Designing a minibinder against a PepSY domain

An isoleucine set between a tyrosine and a glycine marks the site on our target, a PepSY domain-containing protein from Novosphingobium. It lies on a surface of strands that mixes nonpolar and charged side chains, bordered by a short loop and by helices bearing arginines.

The target sequence: MVLALSVGGTAALPARAEAQNGEQGQVRKERRAGNILSSRQIEKIVLPRMSGMQYIGPEYDPAAMAYRLKFIENGKVYYVDVDARTGRIIGQSH

The starting binder, 66 residues long: SWEDLKFSKAETQALVEAQKEFSAAVDQEDEAALKRILEKYAPKLGTPEKRALLRHLYRPFLKQIQ

Co-folded model of the target and the binder:
């Protein structure tokens, strides 16, 4: 615990700077999650297929590697689940 | 749940507009704009449950900039 403790105060938390800048860790984690398409690329693929519905935004599930796009039609919320790697629709509500 | 909520035409338009502004603010990594957008559009939604939907839409964009 000698010199390593002094450096270990830093080294016991080498992720301290990275944890404090969680954005850097998030960016690296997302790149390691692979070749996912951006939400805008997913929107370009899916939105043209959703005529008659108004789009209110995406969310992303990193565990499923899937986007959930949310829509409103006649005052009710619907969603479409989309594979983040391919842009293929994998599920939807009615 | 959110699927059980019913939104007026005006409320729907507010959500659509808010989404566009949130998307642009995320692209510019402008966290202050995200908060301003929430404050701008939340009053246009008539119930706490609908305002919670707006905050939920905002959360994914926060994760992208954090």
């Amino acid at each position: 615990m000698v010199l390593a403790l002094s450096v270990g105060g830093t080294a016991a938390l080498p992720a301290r700077a990275e944890a404090q800048n969680g954005e850097q860790g998030q960016v690296r984690k997302e790149r390691r999650a692979g070749n996912i398409l951006s939400s805008r690329q997913i929107e370009k693929i899916v939105l043209p297929r959703m005529s008659g519905m108004q789009y209110i935004g995406p969310e992303y599930d990193p565990a499923a590697m899937a986007y959930r796009l949310k829509f409103i039609e006649n005052g009710k919320v619907y969603y479409v689940d989309v594979d983040a790697r391919t842009g293929r629709i994998i599920g939807q509500s009615h | 749940s959110w699927e059980d909520l019913k939104f007026s035409k005006a409320e729907t338009q507010a959500l659509v507009e808010a989404q566009k502004e949130f998307s642009a603010a995320v692209d510019q990594e402008d966290e202050a704009a995200l908060k301003r957008i929430l404050e701008k559009y939340a009053p246009k939604l008539g119930t706490p449950e609908k305002r919670a939907l707006l905050r939920h839409l905002y959360r994914p964009f926060l994760k992208q900039i954090q």

That isoleucine is the target's Ile56, and the binder meets the surface around it with an N-terminal loop and its first and third helices. Every mutation below is in the binder, and each mutant is compared with the working design, the best one up to that point. All structures and changes in binding are computed, not measured.

We begin with Gln19Leu/Ser23Asp in the first helix, where Gln19 rests on the target's Tyr55 and Ile56, and Ser23 hydrogen-bonds to its Arg40. With these mutations, predicted affinity falls. The binder shifts, Leu19 also reaches target Gly57, and Asp23 forms a salt bridge with Arg40. However, Asp23 lies near the target's Glu43, and repulsion may outweigh the gain.

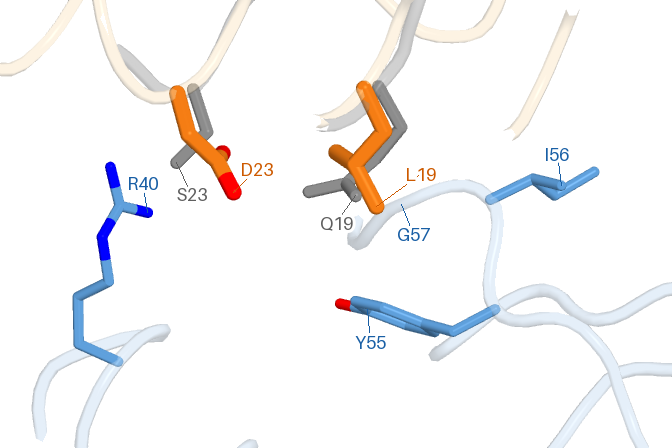
Gln19Leu/Ser23Asp, with old side chains in gray, new ones in orange, and target Arg40, Tyr55, Ile56 and Gly57 in blue. Each close-up shows one of several predicted models, with close polar atoms joined by dashes; some don't hold up in repeat predictions, and the text doesn't count them.

In Phe7Ala/Thr12Leu, both original residues touch target Ile72. Phe7, in the N-terminal loop, also lies against the target's Gly75 and Val77 and shares a backbone hydrogen bond with Gly75. This mutant is predicted to be a far weaker binder. It cannot be placed reliably on the target. Losing the ring's nonpolar surface is a plausible cause, though Leu12 may contribute.

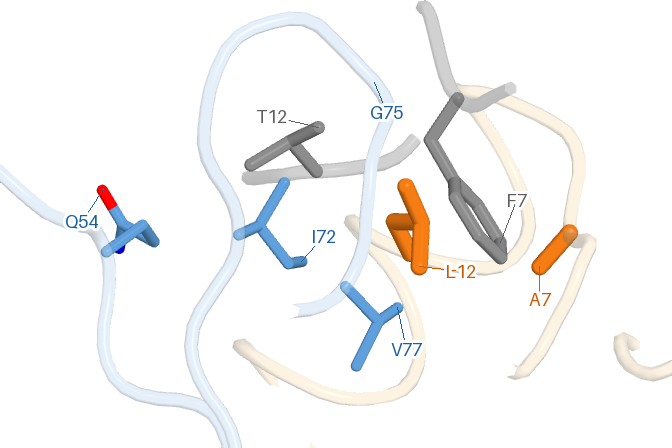
Phe7Ala/Thr12Leu beside target Gln54, Ile72, Gly75 and Val77.

Now take Lys20Ile/Leu53Phe. Lys20, in the first helix, has no lasting target contact, while Leu53, in the third, only grazes the target's Ile56 and Val77. The computed verdict is an improvement, and this becomes the working design. Ile20 stays off the interface, but Phe53 settles against both target residues, and binder Thr12 and Leu15 gain contacts with target Gln54 and Ile72, respectively. The larger ring probably fills a gap, although neither mutation is tested alone.

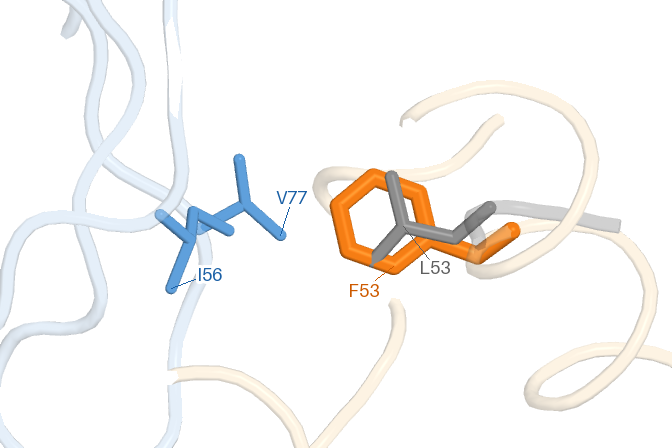
Leu53Phe with target Ile56 and Val77.

Gly46Ala/Arg55Glu alters a loop residue and a third-helix residue, neither in steady contact with the target. The predicted change in binding is essentially none, so the working design stays. The new side chains find no partner either, which may be why even a charge reversal is tolerated.

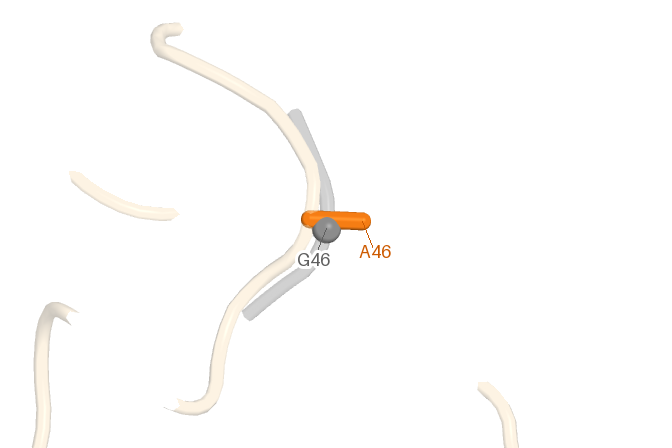
Gly46Ala, with no target residue near enough to draw.

Phe7His/Phe53Gln replaces the ring lying on target Ile72 and Gly75 and the ring lying on target Ile56 and Val77. Modelled engagement is greatly reduced. The binder takes a different pose, in which neither new residue keeps hold of the target. Polar side chains seem poor substitutes on this nonpolar patch, though we cannot divide the loss between them.

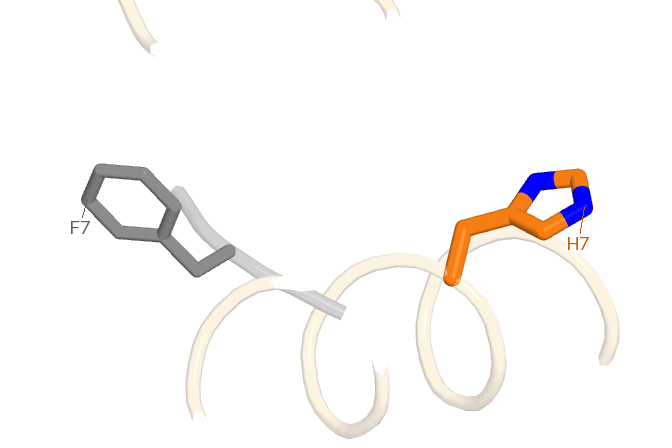
Phe7His, with the old binder laid onto the new pose and no target residue near enough to draw.

In Phe7Thr/Lys63Ile, the ring against target Ile72 and Gly75 changes along with a third-helix lysine that has no regular partner. Predicted affinity drops sharply, and no dependable pose emerges. Threonine is probably too small to cover the surface that phenylalanine does, although Ile63 could share responsibility.

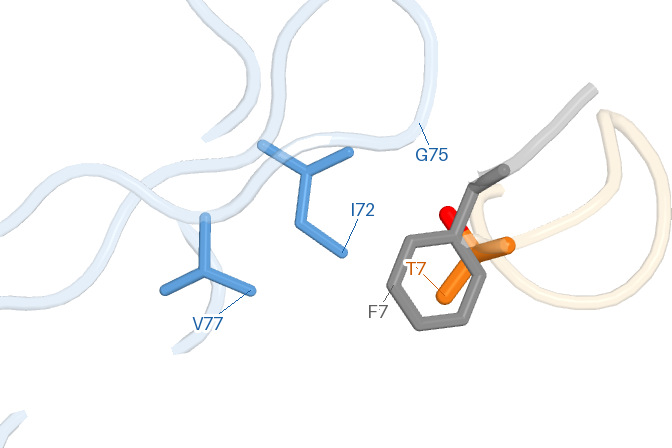
Phe7Thr near target Ile72, Gly75 and Val77.

Consider Asp27Ala/Ile65Tyr. Asp27, in the first helix, forms a salt bridge with target Arg40, and Ile65, at the end of the third, touches target Tyr60. The mutant is expected to bind more weakly. Neither replacement holds a contact, and the backbone of binder Ser23 loses its hydrogen bond to Arg40. Alanine cannot pair with a charge, but the loss at position 65 may matter too.

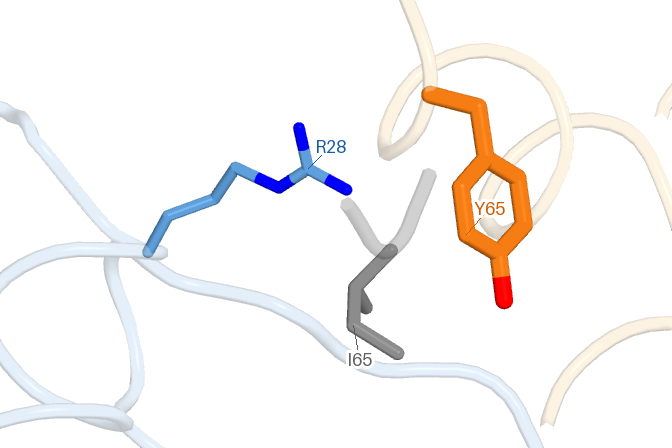
Ile65Tyr with target Arg28.

Val16Asn/His56Gly changes a first-helix valine resting on target Gln54 and a third-helix histidine hydrogen-bonded to target Glu59. The computed verdict is a severe impairment. Asn16 hydrogen-bonds to the target's Gln54 and Tyr55 backbone, but Gly56 makes no lasting contact and the binder shifts. New hydrogen bonds must repay the cost of displacing water, and glycine tends to loosen helices, so either mutation could be at fault.

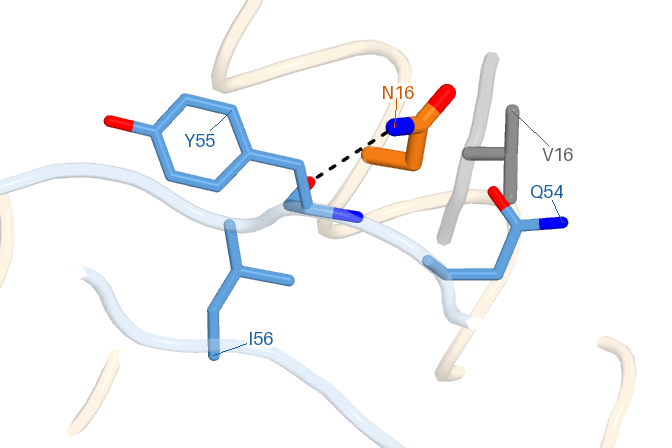
Val16Asn beside target Gln54, Tyr55 and Ile56.

Arg55Glu/Pro60Ala changes two third-helix residues that lack steady target contacts. The prediction is a large increase in binding, and both mutations enter the working design. Glu55 remains unengaged, while Ala60 meets target Glu59. The pose shifts: binder Phe61 reaches target Gly57 as binder Gln19 leaves it, and the backbone of binder Leu5 bonds to target Lys76. Proline disrupts helical hydrogen bonding, so alanine may let the helix seat better. The earlier neutral result with Gly46Ala/Arg55Glu points toward Pro60Ala, without strictly isolating it.

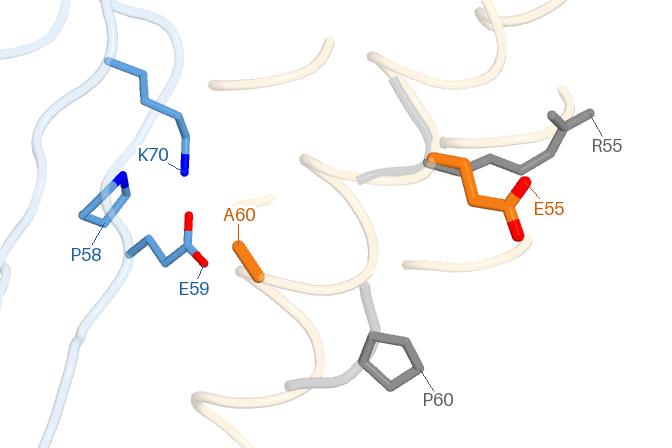
Arg55Glu/Pro60Ala with target Pro58, Glu59 and Lys70.

In Leu5Val/Leu57Val, the loop leucine bonds through its backbone to target Lys76, and the third-helix leucine lies against target Ile56 and Lys70. Modelled engagement is comparable to that of the working design, which we keep. Val57 retains both partners, while Val5 only brushes target Gly75 and Lys76. A smaller nonpolar side chain apparently suffices at position 57.

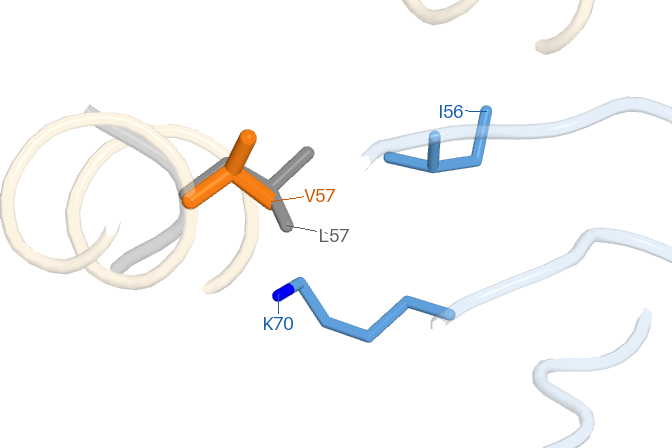
Leu57Val beside target Ile56 and Lys70.

Glu3Asp/Phe7Glu lies wholly in the N-terminal loop, where the Glu3 backbone bonds to target Lys76 and Phe7 covers target Ile72 and Gly75. With these mutations, predicted affinity falls steeply. The binder has no trustworthy placement. Burying a carboxylate on a nonpolar patch is costly, making Glu7 the likelier cause, in keeping with the other mutants that lack this phenylalanine.

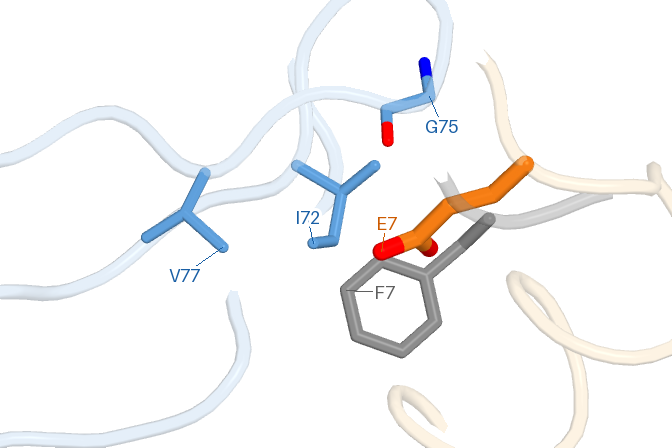
Phe7Glu laid onto the earlier pose, with target Ile72, Gly75 and Val77.

Lys6Ile/Ala60Gln replaces a loop lysine lying along target Gly75 and Lys76, and the alanine against target Glu59. The result is a much weaker predicted binder. Gln60 still touches Glu59, but Ile6 keeps only Lys76, and binder Leu5 loses its backbone bond to that residue. A side chain branched near the backbone may distort the loop, though this pair alone cannot establish that.

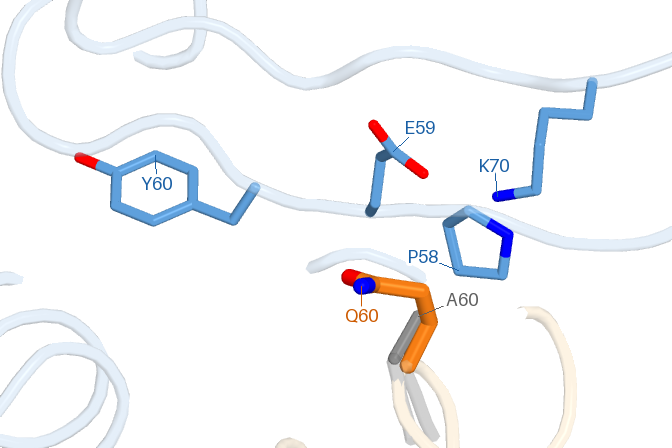
Ala60Gln among target Pro58, Glu59, Tyr60 and Lys70.

In Leu15Phe/Glu29Gln, the first-helix leucine touches target Ile72, and the loop glutamate forms a salt bridge with target Arg28. The computed verdict is no real change, and neither mutation is kept. Phe15 spans target Ile56 and Ile72, while Gln29 trades the salt bridge for a backbone bond to target Arg16. Binder Ser23 also loses a hydrogen bond to target Arg40. Added packing may roughly balance the lost polar contacts.

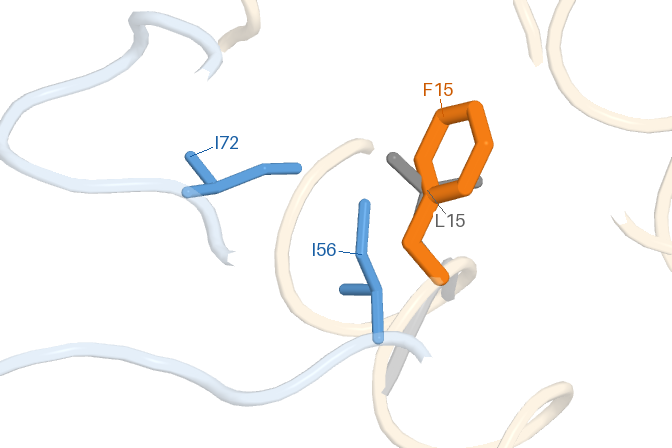
Leu15Phe with target Ile56 and Ile72.

Glu3Gly/Ala60Gln revisits the backbone contact with target Lys76 and the packing against target Glu59. No appreciable change in binding is predicted, so the working design stands. Both contacts survive, and a backbone bond needs no particular side chain. Since glutamine is tolerated at position 60 here, Lys6Ile becomes the likelier cause of the loss with Lys6Ile/Ala60Gln.

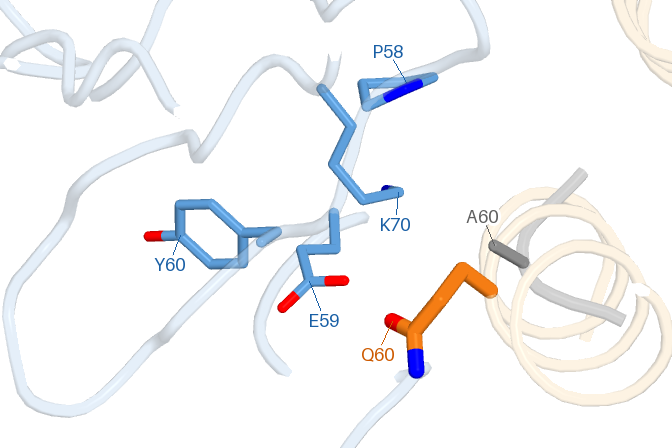
Ala60Gln near target Pro58, Glu59, Tyr60 and Lys70.

Lys63Gln/Ile65Met sits at the end of the third helix, where Lys63 now touches target Gln24 and the Ile65 backbone bonds to target Arg28. Modelled engagement is about the same, and the mutant is set aside. Gln63 rests on target Tyr60 and bonds to its backbone, while Met65 preserves the bond to Arg28. This edge of the interface seems able to exchange one contact for another.

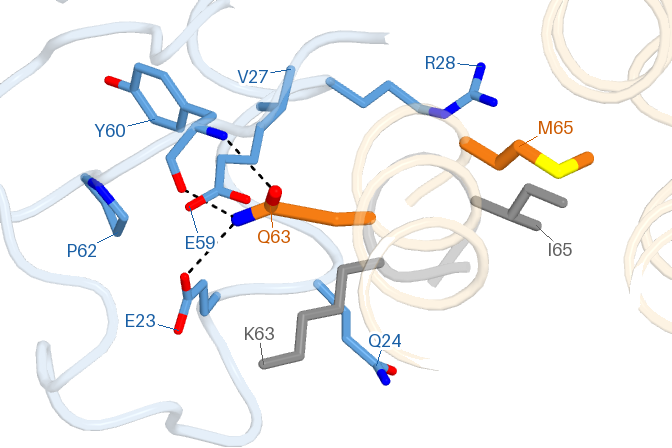
Lys63Gln/Ile65Met with target residues including Gln24, Arg28 and Tyr60.

Phe53Trp/Lys63Leu changes the ring on target Ile56 and Val77 and the lysine on target Gln24. Predicted affinity falls. Trp53 keeps both partners, while Leu63 merely skims target Val27. The binder's loop gains contacts with target Val77 and Tyr79, but its Leu15 leaves target Ile72, and its Leu5 and Ser23 lose backbone bonds. The bulkier ring may nudge neighbors out of place, though Leu63 could also contribute.

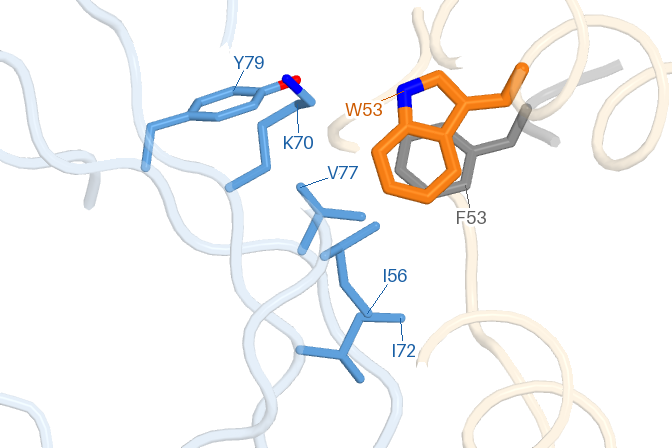
Phe53Trp among target Ile56, Lys70, Ile72, Val77 and Tyr79.

In Gln19Trp/His56Phe, the glutamine lies on target Tyr55 and Ile56, and the histidine bonds to target Glu59. This mutant is expected to bind far more weakly. Trp19 keeps the same partners, but Phe56 rests on target Lys70, and binder Ala60 parts from Glu59. Phenylalanine, like glycine earlier, offers no side-chain hydrogen bond, which may explain both losses, although each comes with a second mutation.

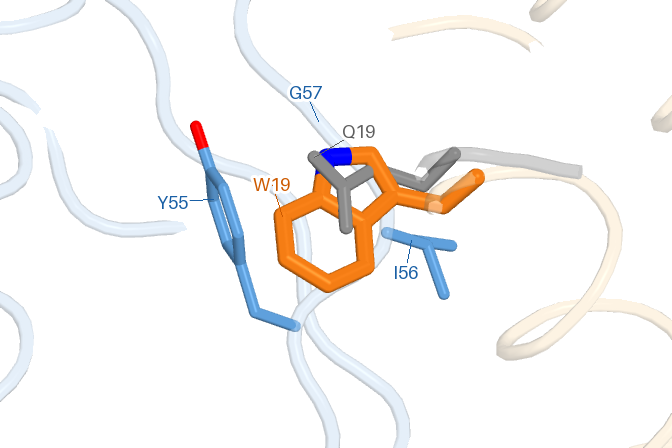
Gln19Trp beside target Tyr55, Ile56 and Gly57.

Leu15Glu/Glu29Arg changes the leucine against target Ile72 and the glutamate paired with target Arg28. The computed verdict is a severe impairment. With no reliable pose, we have only chemistry to go on: Glu15 would bring charge to a nonpolar patch, and Arg29 would face another arginine. The uncharged replacements tolerated earlier impose neither penalty.

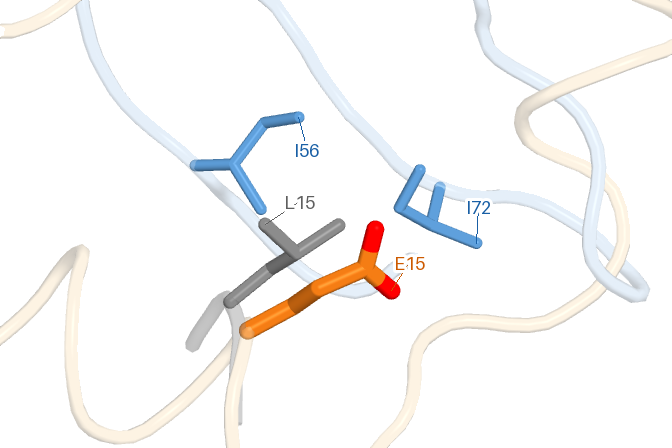
Leu15Glu laid onto the earlier pose, with target Ile56 and Ile72.

Lys6Ile/Phe53Leu alters the lysine along target Gly75 and Lys76 and the ring on target Ile56 and Val77. The prediction is a large decrease in binding. No convincing pose is found, so contacts cannot explain it. Earlier mutants suggest that Ile6 may disturb the loop while Leu53 leaves the nonpolar patch underfilled.

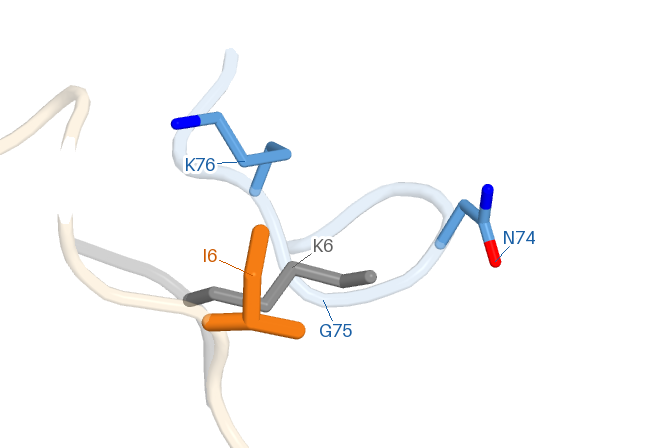
Lys6Ile laid onto the earlier pose, with target Asn74, Gly75 and Lys76.

The best design overall carries Lys20Ile/Leu53Phe/Arg55Glu/Pro60Ala. It is predicted to bind far better than the starting binder, and its interface is modelled with confidence.

Its sequence: SWEDLKFSKAETQALVEAQIEFSAAVDQEDEAALKRILEKYAPKLGTPEKRAFLEHLYRAFLKQIQ

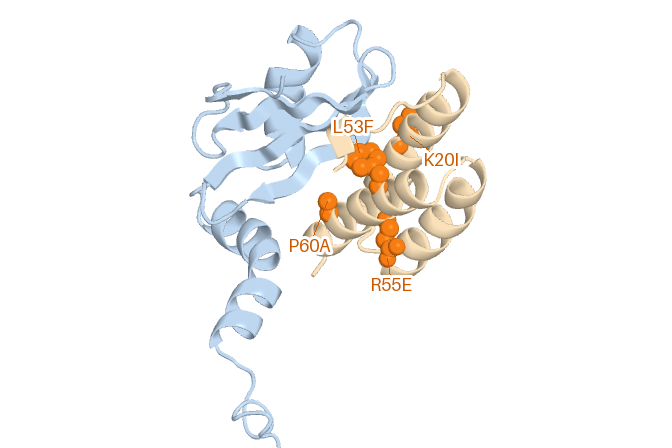
The final complex, with the target pale blue, the binder pale orange, and the side chains changed by Lys20Ile/Leu53Phe/Arg55Glu/Pro60Ala as orange spheres.

What does this target want from a binder? The predictions favor nonpolar cover for its Ile56, Ile72 and Val77, supplied by the binder's Phe7, Leu15, Phe53 and Leu57. Every mutant lacking Phe7 fares far worse, and phenylalanine looks the best fit tried at position 53. There is more latitude at binder positions 15 and 57, which accept phenylalanine and valine, respectively. Because mutations come in pairs, these assignments remain inferences.

Around that core, the predictions favor complementary polar groups: binder Ser23 and Asp27 for target Arg40, and a hydrogen-bonding side chain such as binder His56 for target Glu59. They also favor keeping binder Lys6 in a loop whose backbone bonds to target Gly75 and Lys76, while binder positions 3, 55, 63 and 65 tolerate some change. The things to avoid in the binder appear to be proline at position 60, isoleucine at 6, small or polar side chains at 7 and 53, negative charge at 15 or near target Glu43, and positive charge facing target Arg28.